# Mutating an antibody Fv against a helix-turn-helix protein

The target is a helix-turn-helix protein from Alysiella filiformis.

Target sequence (residues unprefixed below): MLKSHEIIKNLRLEKNWSQKDVAEKLNISVNGYSKMERGKSSINTERLNELAAIFDVSPHDLLPNDQNGNCLIIKGNNNNNQHSNFYHAPQDIVNEIEKLQLKIQYQEQLLQQQARELQNMQNLIDLLKQK

Starting Fv (heavy chain H: and light chain L:, each numbered sequentially): VH: EVQLVESGGGLVQPGGSLRLSCAASGFDVSEYIVHWVRQAPGKGLEWVGWISVEDDVTDYADSVKGRFTISADTSKNTAYLQMNSLRAEDTAVYYCARLFPDKAYWGQGTLVTVSS VL: DIQMTQSPSSLSASVGDRVTITCRASQDIRKWLAWYQQKPGKAPKLLIYSGTSLQSGVPSRFSGSGSGTDFTLTISSLQPEDFATYYCQQEYNRLWTFGQGTKVEIK

In silico complex, binder last:
Amino acid sequence: MLKSHEIIKNLRLEKNWSQKDVAEKLNISVNGYSKMERGKSSINTERLNELAAIFDVSPHDLLPNDQNGNCLIIKGNNNNNQHSNFYHAPQDIVNEIEKLQLKIQYQEQLLQQQARELQNMQNLIDLLKQK
Amino acid sequence: EVQLVESGGGLVQPGGSLRLSCAASGFDVSEYIVHWVRQAPGKGLEWVGWISVEDDVTDYADSVKGRFTISADTSKNTAYLQMNSLRAEDTAVYYCARLFPDKAYWGQGTLVTVSS
Amino acid sequence: DIQMTQSPSSLSASVGDRVTITCRASQDIRKWLAWYQQKPGKAPKLLIYSGTSLQSGVPSRFSGSGSGTDFTLTISSLQPEDFATYYCQQEYNRLWTFGQGTKVEIK
Repeated sequence: MLKSHEIIKNLRLEKNWSQKDVAEKLNISVNGYSKMERGKSSINTERLNELAAIFDVSPHDLLPNDQNGNCLIIKGNNNNNQHSNFYHAPQDIVNEIEKLQLKIQYQEQLLQQQARELQNMQNLIDLLKQK
Repeated sequence: EVQLVESGGGLVQPGGSLRLSCAASGFDVSEYIVHWVRQAPGKGLEWVGWISVEDDVTDYADSVKGRFTISADTSKNTAYLQMNSLRAEDTAVYYCARLFPDKAYWGQGTLVTVSS
Repeated sequence: DIQMTQSPSSLSASVGDRVTITCRASQDIRKWLAWYQQKPGKAPKLLIYSGTSLQSGVPSRFSGSGSGTDFTLTISSLQPEDFATYYCQQEYNRLWTFGQGTKVEIK
């Protein structure tokens, strides 16, 4: 199983690029990039997209494929030229997966908002109990 | 400024050995990949190999694998190409280079002639 | 190994001519192709990187096009200083390979 930081290192080595070369493209310190590549710092979604663009791959190519028991399909949201498709799935299936991913992302945001609202309601209840 | 200067070329008999040097300035050889590329007289460019000091990795073209070794001395900021068991087909101008898609730094080349 | 095939191997042209050189890769290399110019006794000079991007300081009469397996270098109006040999080079993977070269000569 390859983790994202190992996939990124293999891509860099396959391109014959130095860590400093990639760090310059990311506009970060070489030490910051090195920590990311060694798994010493996390790779958020924004960083993952930047790395995918620099290496000219789909962002899902940077995700672990050890989740093969549950197929993980991620496609970029643009009309093709900026992002790679995931494998040979028909375009209508790819479009539906992308739509569902956006729905999931929206639902997660709603759950976070509801959690904040519940906390606010609990805080108000606590205040009212104090009189 | 980035500069690379090759040296150590010359005439050598078949089966002999020769070590080329690539002195770098304007960058640290420990932080960038250094390539060796050669060009036989009247022929095209052929990649020979590269070294990444930071990754502790070298790789070579099949035509030279087992006979050539790339190394670096970071205290002298210099990369080396050790050529053993030289053959007539190794006759070429040898370049060292630091290459990235939008950055190409080449030395001026050093001629190696393998002849009886 | 990714084999790079240039065409033609040589051509003769006059100042002002439009010159087109093609390069074909043996597999999909996406955008990762560079074009070099080399004059006798000199190191190669980078003209185009990533298929279509013009290197800083290179005249705008040079342009690159293509992606995947078929790439083209175009010189829109040939100048006296453009008589040289041109090489394509794949930068897709670490096992870099060059095309055989195209010699552009004065007619």

All structures and binding effects described here are model predictions, not laboratory measurements.

## 1. L:R94M

L:R94M ranks far worse than the starting design, our first reference. In CDR-L3, L:Arg94 forms a salt bridge with Glu14, and its backbone hydrogen-bonds to Glu14 and Asn16. Methionine is long and flexible too, but lacks the guanidinium group, whose polar interactions probably matter here. The model cannot place this mutant reliably.

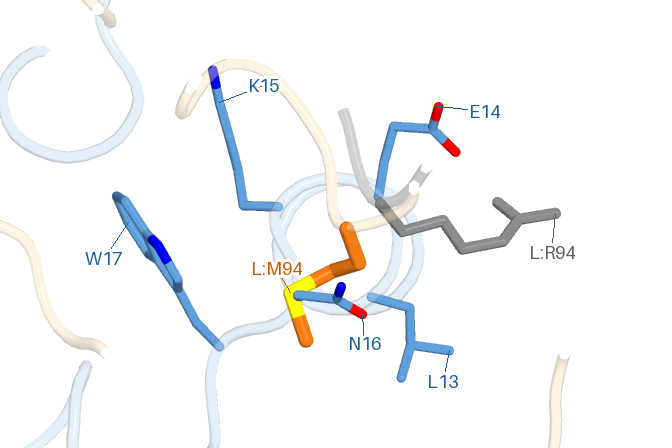
L:R94M overlaid on the reference pose near Glu14 and Asn16, with the old side chain gray, the new one orange and target residues blue. Throughout, dashed lines are the polar contacts of just the one model drawn; a bond that most other predictions lack is treated as absent in the text.

## 2. H:L99Y + H:F100I + H:P101L + L:R30D

This mutant is predicted to impair binding severely, and its position on the target is uncertain. In the reference, H:Leu99 grazes Asn16, H:Phe100 lies against Trp17, Asp21 and Lys25, and H:Pro101 also meets Trp17. Removing both rings may disrupt the fit of CDR-H3, while L:Asp30 puts a negative charge where arginine paired with Asp56. Either could explain the loss.

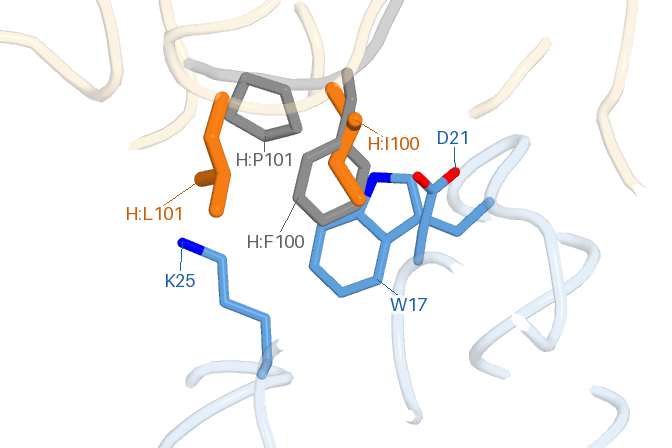
H:F100I + H:P101L overlaid on the reference pose beside Trp17, Asp21 and Lys25.

## 3. H:H35T + H:D55Y + H:F100M + L:Y92W

By the score, this combination is far inferior, and no dependable pose emerges. It removes the charge that pairs H:Asp55 with Arg12, shortens the side chain of H:His35 beside Asn16, and replaces the H:Phe100 ring. L:Tyr92 bonds to Lys15 through its backbone, which tryptophan could also do, but no mutation can be singled out.

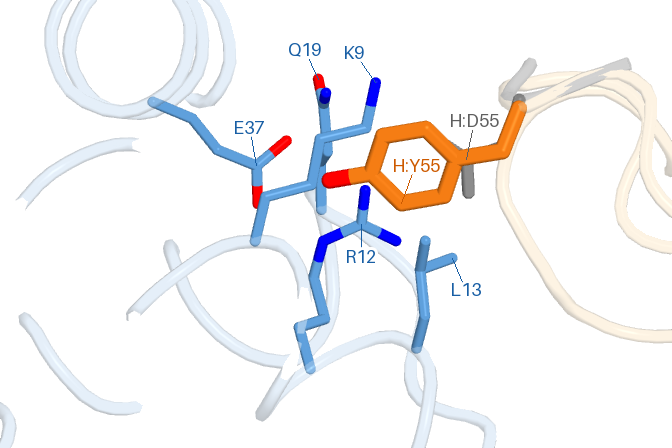
H:D55Y overlaid on the reference pose near Arg12, Leu13 and Glu37.

## 4. H:R98Q + H:D102L + L:R30L + L:R94K

These mutations are predicted to destabilize the complex greatly, leaving no trustworthy pose. The leucines cannot form the salt bridges from H:Asp102 to Lys25 and from L:Arg30 to Asp56, a plausible cost on so charged a surface. H:Arg98 has no consistent contact in this reference. L:Lys94 keeps the positive charge, but we cannot tell here whether it can stand in for arginine.

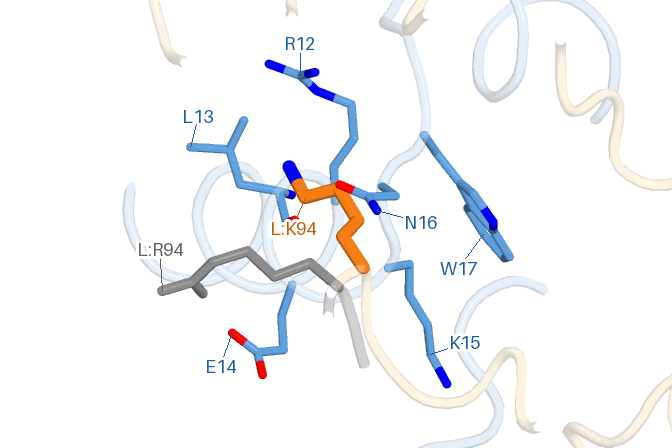
L:R94K overlaid on the reference pose near Glu14 and Asn16.

## 5. H:I33N + L:E91D + L:Y92F + L:W96Y

This mutant ranks better and becomes the reference. In CDR-H1, H:Ile33 simply rests against Asn16 and Trp17, whereas H:Asn33 hydrogen-bonds to their backbone and touches Ser18. L:Tyr96 keeps tryptophan's contact with Asn16 and adds a bond to the Lys15 backbone. Positions L:91 and L:92 interact with Lys15 as before. Satisfying the backbone of this target loop may be the benefit, although the four mutations share the credit.

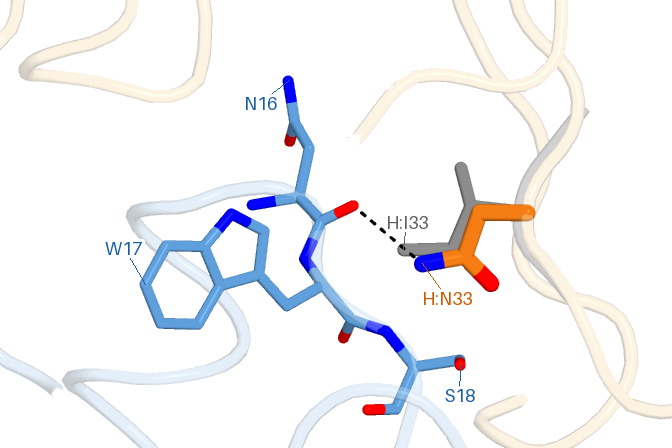
H:I33N beside Asn16, Trp17 and Ser18.

## 6. H:D28S + H:W50G

The pair is predicted to improve binding and is carried forward. Neither residue at H:28 engages the target consistently, and H:Gly50 gives up the tryptophan's packing and hydrogen bond with Asn16.

The neighbors adjust. H:Asn33 gains a bond to Asn16 while leaving Ser18, and L:Arg94 exchanges its Glu14 salt bridge for a bond to the Leu13 backbone. Removing the bulky indole perhaps lets the target loop settle better, though H:Ser28 may also contribute.

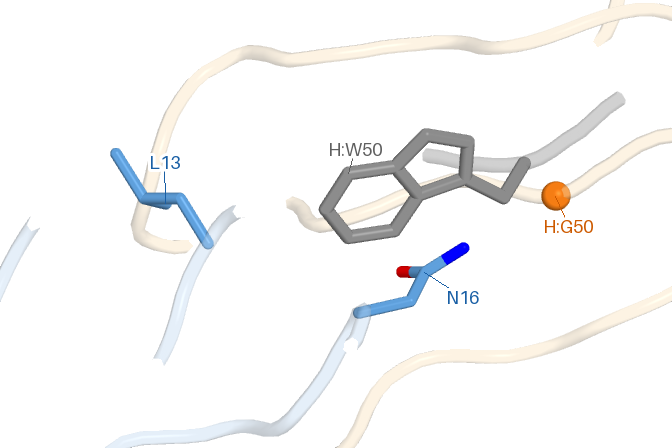
H:W50G near Leu13 and Asn16.

## 7. H:F100S + H:K103Y + L:R30S + L:Y96L

A steep drop in rank follows these mutations. The binder shifts, and H:Ser100 only brushes Asp21, leaving the phenylalanine's contacts with Trp17 and Lys25 unfilled. The salt bridges from H:103 to Glu24, H:102 to Lys25 and L:30 to Asp56 disappear, although L:Ser30 still hydrogen-bonds to Asp56. L:Leu96 loses hold of Lys15 and Asn16. The damage is probably cumulative.

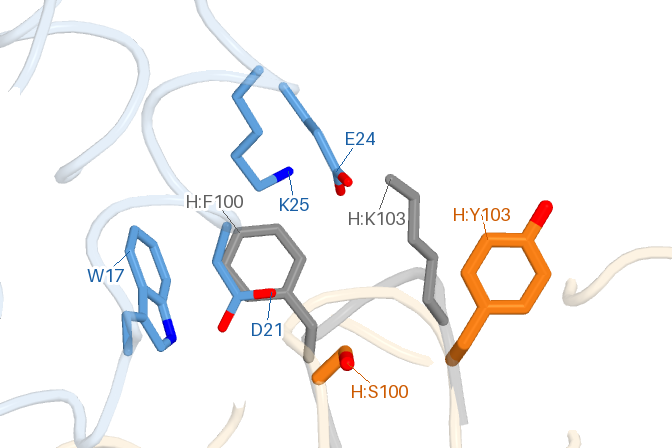
H:F100S + H:K103Y with Trp17, Asp21, Glu24 and Lys25.

## 8. H:E31D + H:F100H

The score puts this pair below the reference. H:Asp31 reproduces the glutamate's contacts, including the Lys20 salt bridge. H:His100, however, packs only against Asp21, and H:Lys103 loses its pairing with Glu24. Histidine is therefore the likelier cause: its smaller, more polar ring seems unable to span Trp17 and the aliphatic part of Lys25.

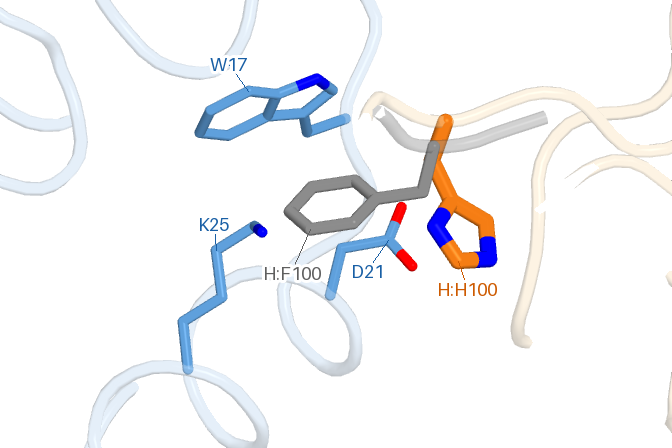
H:F100H beside Trp17, Asp21 and Lys25.

## 9. H:D59N + H:F100K

Predicted binding is greatly impaired by this pair, and the docking is unreliable. H:Asp59 makes only a glancing contact with Asn16 in the reference. Lysine at H:100 might seem a partner for Asp21, but it brings positive charge near Lys25 and offers Trp17 no ring, which may outweigh any attraction.

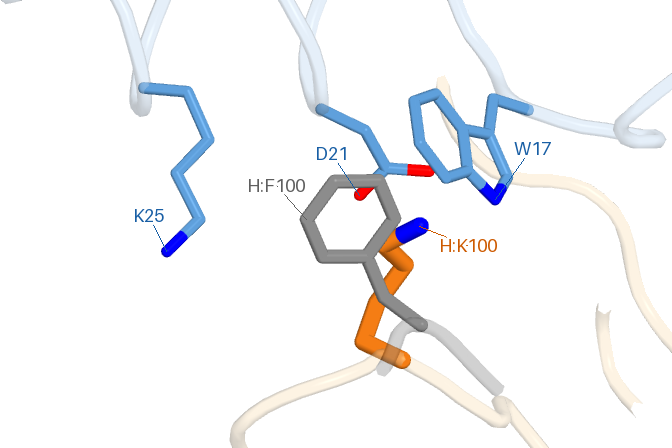
H:F100K overlaid on the reference pose beside Trp17, Asp21 and Lys25.

## 10. H:D55K + H:P101R

This mutant ranks much worse, with no convincing placement. The charge reversal in CDR-H2 would turn the attraction between H:Asp55 and Arg12 into repulsion. Meanwhile, a long, charged arginine replaces the compact H:Pro101 against Trp17. Both are plausible causes.

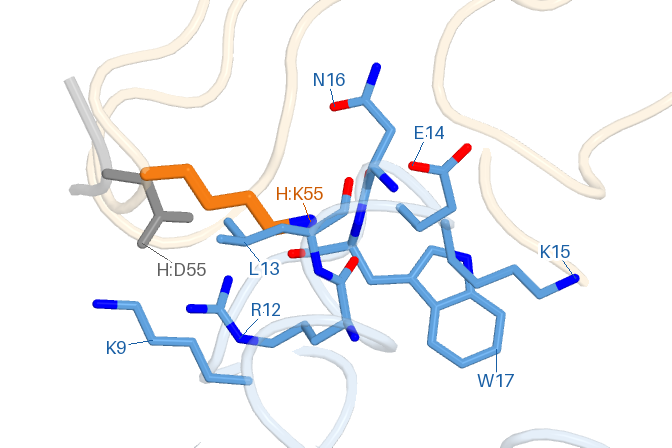
H:D55K overlaid on the reference pose near Lys9, Arg12 and Leu13.

## 11. H:N33P

H:N33P is predicted to stabilize the complex and becomes the reference. Proline gives up the asparagine's hydrogen bonds to Asn16 and instead packs against Asn16 and Ser18. H:Tyr32 gains contact with Ser18, and L:Arg94 gains a bond to Asn16. Lost are the bonds from H:Glu31 to Ser18 and H:Tyr32 to Glu24, and the contact of H:His35 with Asn16.

This single mutation shows that H:33 need not hydrogen-bond. A compact ring that stiffens CDR-H1 may fit better than either isoleucine or asparagine.

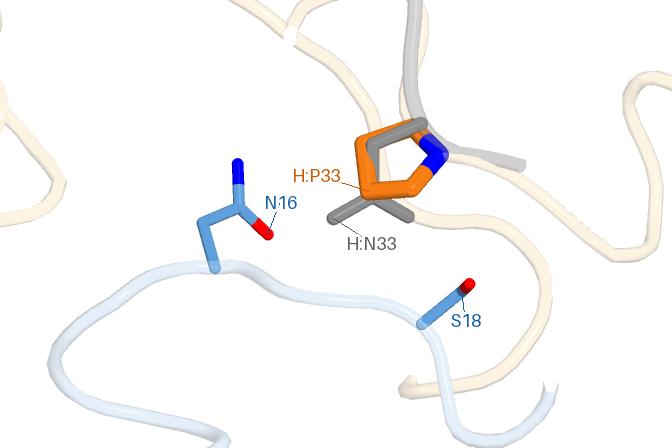
H:N33P near Asn16 and Ser18, with the previous binder overlaid on the new pose.

## 12. H:S28D + H:P33T + H:G50W + L:F92Y

The score rates this mutant far inferior. Three starting residues return, and H:Thr33 bonds to the Asn16 backbone. H:Trp50 recovers its Asn16 contacts, while H:28 and L:92 behave as before. Yet the pose moves, H:Phe100 leaves Lys25, and L:Arg94 releases the Leu13 backbone. Regained hydrogen bonds evidently do not compensate, which fits the idea that shape around Asn16 matters more.

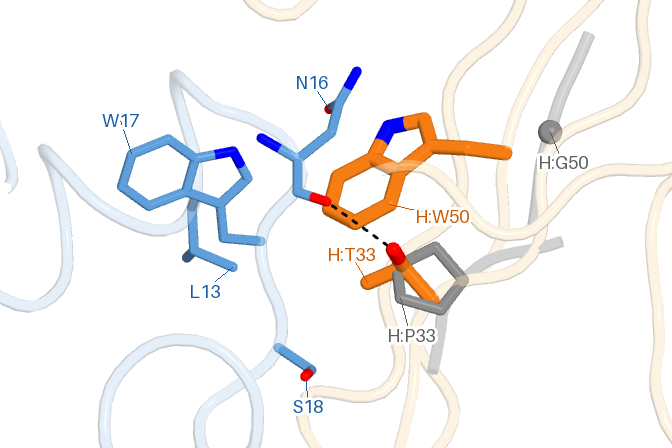
H:P33T + H:G50W with Leu13, Asn16, Trp17 and Ser18.

## 13. H:F100L + L:R30K + L:F92L + L:Y96T

This set is predicted to destabilize the complex substantially. In a displaced pose, H:Leu100 only skims Asp21, and the CDR-H3 salt bridges to Glu24 and Lys25 break. L:Lys30 lacks arginine's bond to the Asp56 backbone, and L:Thr96 loses a slight contact with Lys15, while L:Leu92 keeps its backbone bond. Hydrophobicity alone seems insufficient at H:100, though the other mutations cloud that inference.

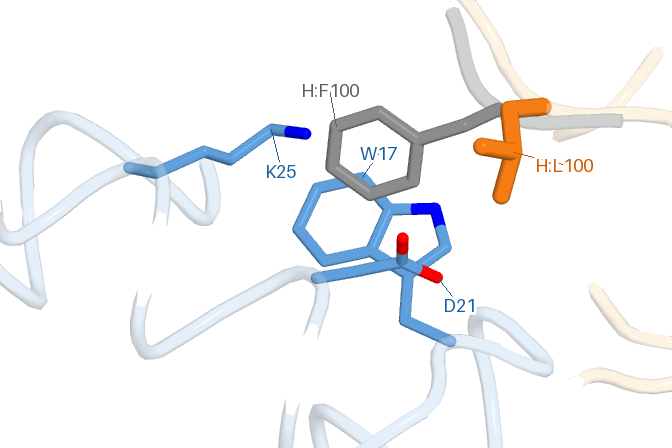
H:F100L beside Trp17, Asp21 and Lys25.

## 14. L:F92Q + L:L95I

The pair ranks about level with the reference, which stays unchanged. L:Gln92 loses the backbone bond to Lys15 and only lightly touches Glu14 and Lys15. Neither residue at L:95 makes a lasting contact. Both positions appear fairly tolerant.

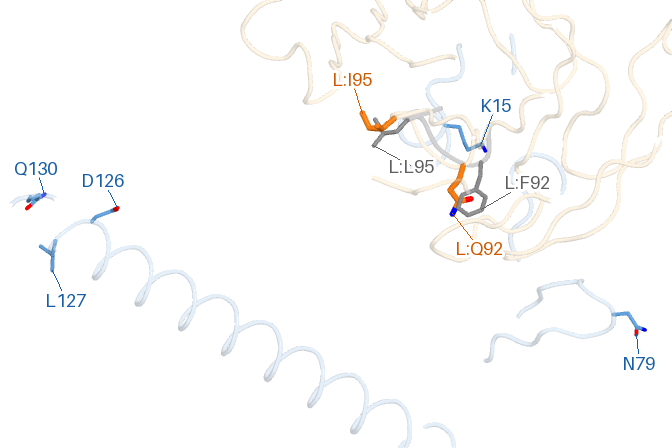
L:F92Q + L:L95I with Lys15, Asn79, Asp126, Leu127 and Gln130.

## 15. H:D59S

H:D59S is predicted to impair binding. Neither side chain has a stable target contact, so direct interactions do not explain the result. L:Asn93 gains contact with Glu14, but L:Arg94 loses its bond to Asn16. The aspartate may help position that arginine.

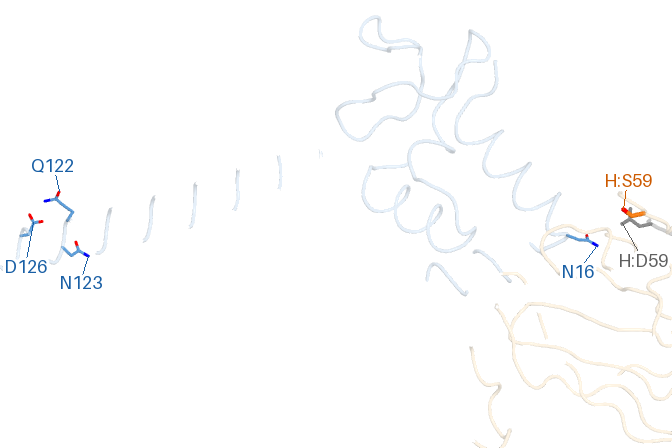
H:D59S with Asn16, Gln122, Asn123 and Asp126.

## 16. H:F100N + L:K31E + L:F92Y + L:L95V

These mutations rank far worse, and the model finds no credible pose. H:Asn100 is too small and polar to mimic phenylalanine against Trp17, and L:Glu31 places an acid where lysine lay against Asp56. Both are likelier causes than the conservative changes at the apparently tolerant L:92 and L:95.

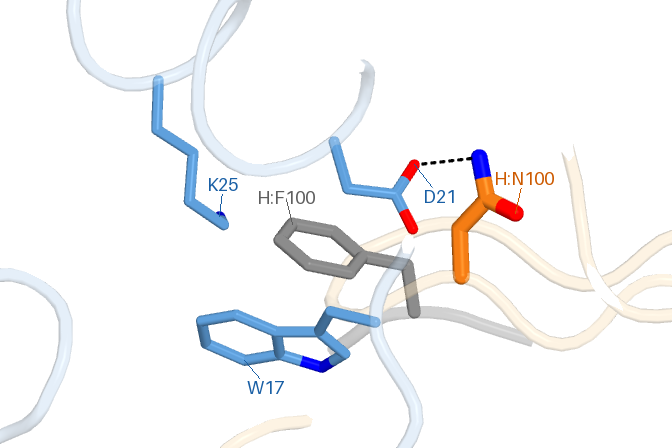
H:F100N overlaid on the reference pose beside Trp17, Asp21 and Lys25.

## The final design and what the target favors

Mutant 11 is the best overall, ranking far better than the start with a confidently predicted interface. It carries H:D28S + H:I33P + H:W50G + L:E91D + L:Y92F + L:W96Y.

Final sequence: VH: EVQLVESGGGLVQPGGSLRLSCAASGFSVSEYPVHWVRQAPGKGLEWVGGISVEDDVTDYADSVKGRFTISADTSKNTAYLQMNSLRAEDTAVYYCARLFPDKAYWGQGTLVTVSS VL: DIQMTQSPSSLSASVGDRVTITCRASQDIRKWLAWYQQKPGKAPKLLIYSGTSLQSGVPSRFSGSGSGTDFTLTISSLQPEDFATYYCQQDFNRLYTFGQGTKVEIK

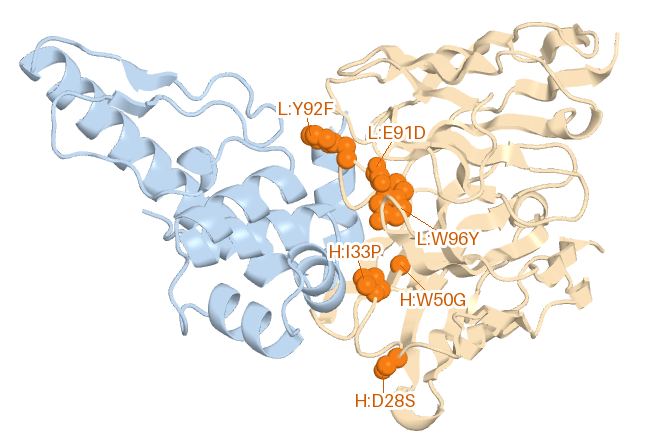
The final complex, with the target pale blue, the binder pale orange and side chains that differ from the start as orange spheres.

The predictions favor a close fit around the target's Asn16–Ser18 loop. Trp17 is met by H:Phe100, H:Pro101 and L:Trp32, the last also covering Lys15, Phe55 and Asp56. Every mutant replacing H:Phe100 ranks worse, although each carries other mutations too. Near Asn16, the preferred arrangement is a compact H:Pro33, glycine at H:50 alongside H:Ser28, and L:Arg94 bonding to Asn16 and the Leu13 and Glu14 backbone. Single mutations support keeping both L:Arg94 and H:Asp59.

Around this center, the models favor complementary charges: acidic H:Glu54 and H:Asp55 for Arg12, H:Glu31 for Lys20 and H:Asp102 for Lys25, with basic H:Arg98 for Asp21, H:Lys103 for Glu24, and L:Arg30 and L:Lys31 near Asp56. This pattern rests on contacts and combined mutations, so the value of each pair is uncertain.

The predictions argue against reversing those charges, removing the rings that meet Trp17, or restoring bulk beside Asn16 merely to gain hydrogen bonds. L:92 and L:95 appear to leave the most room for variation.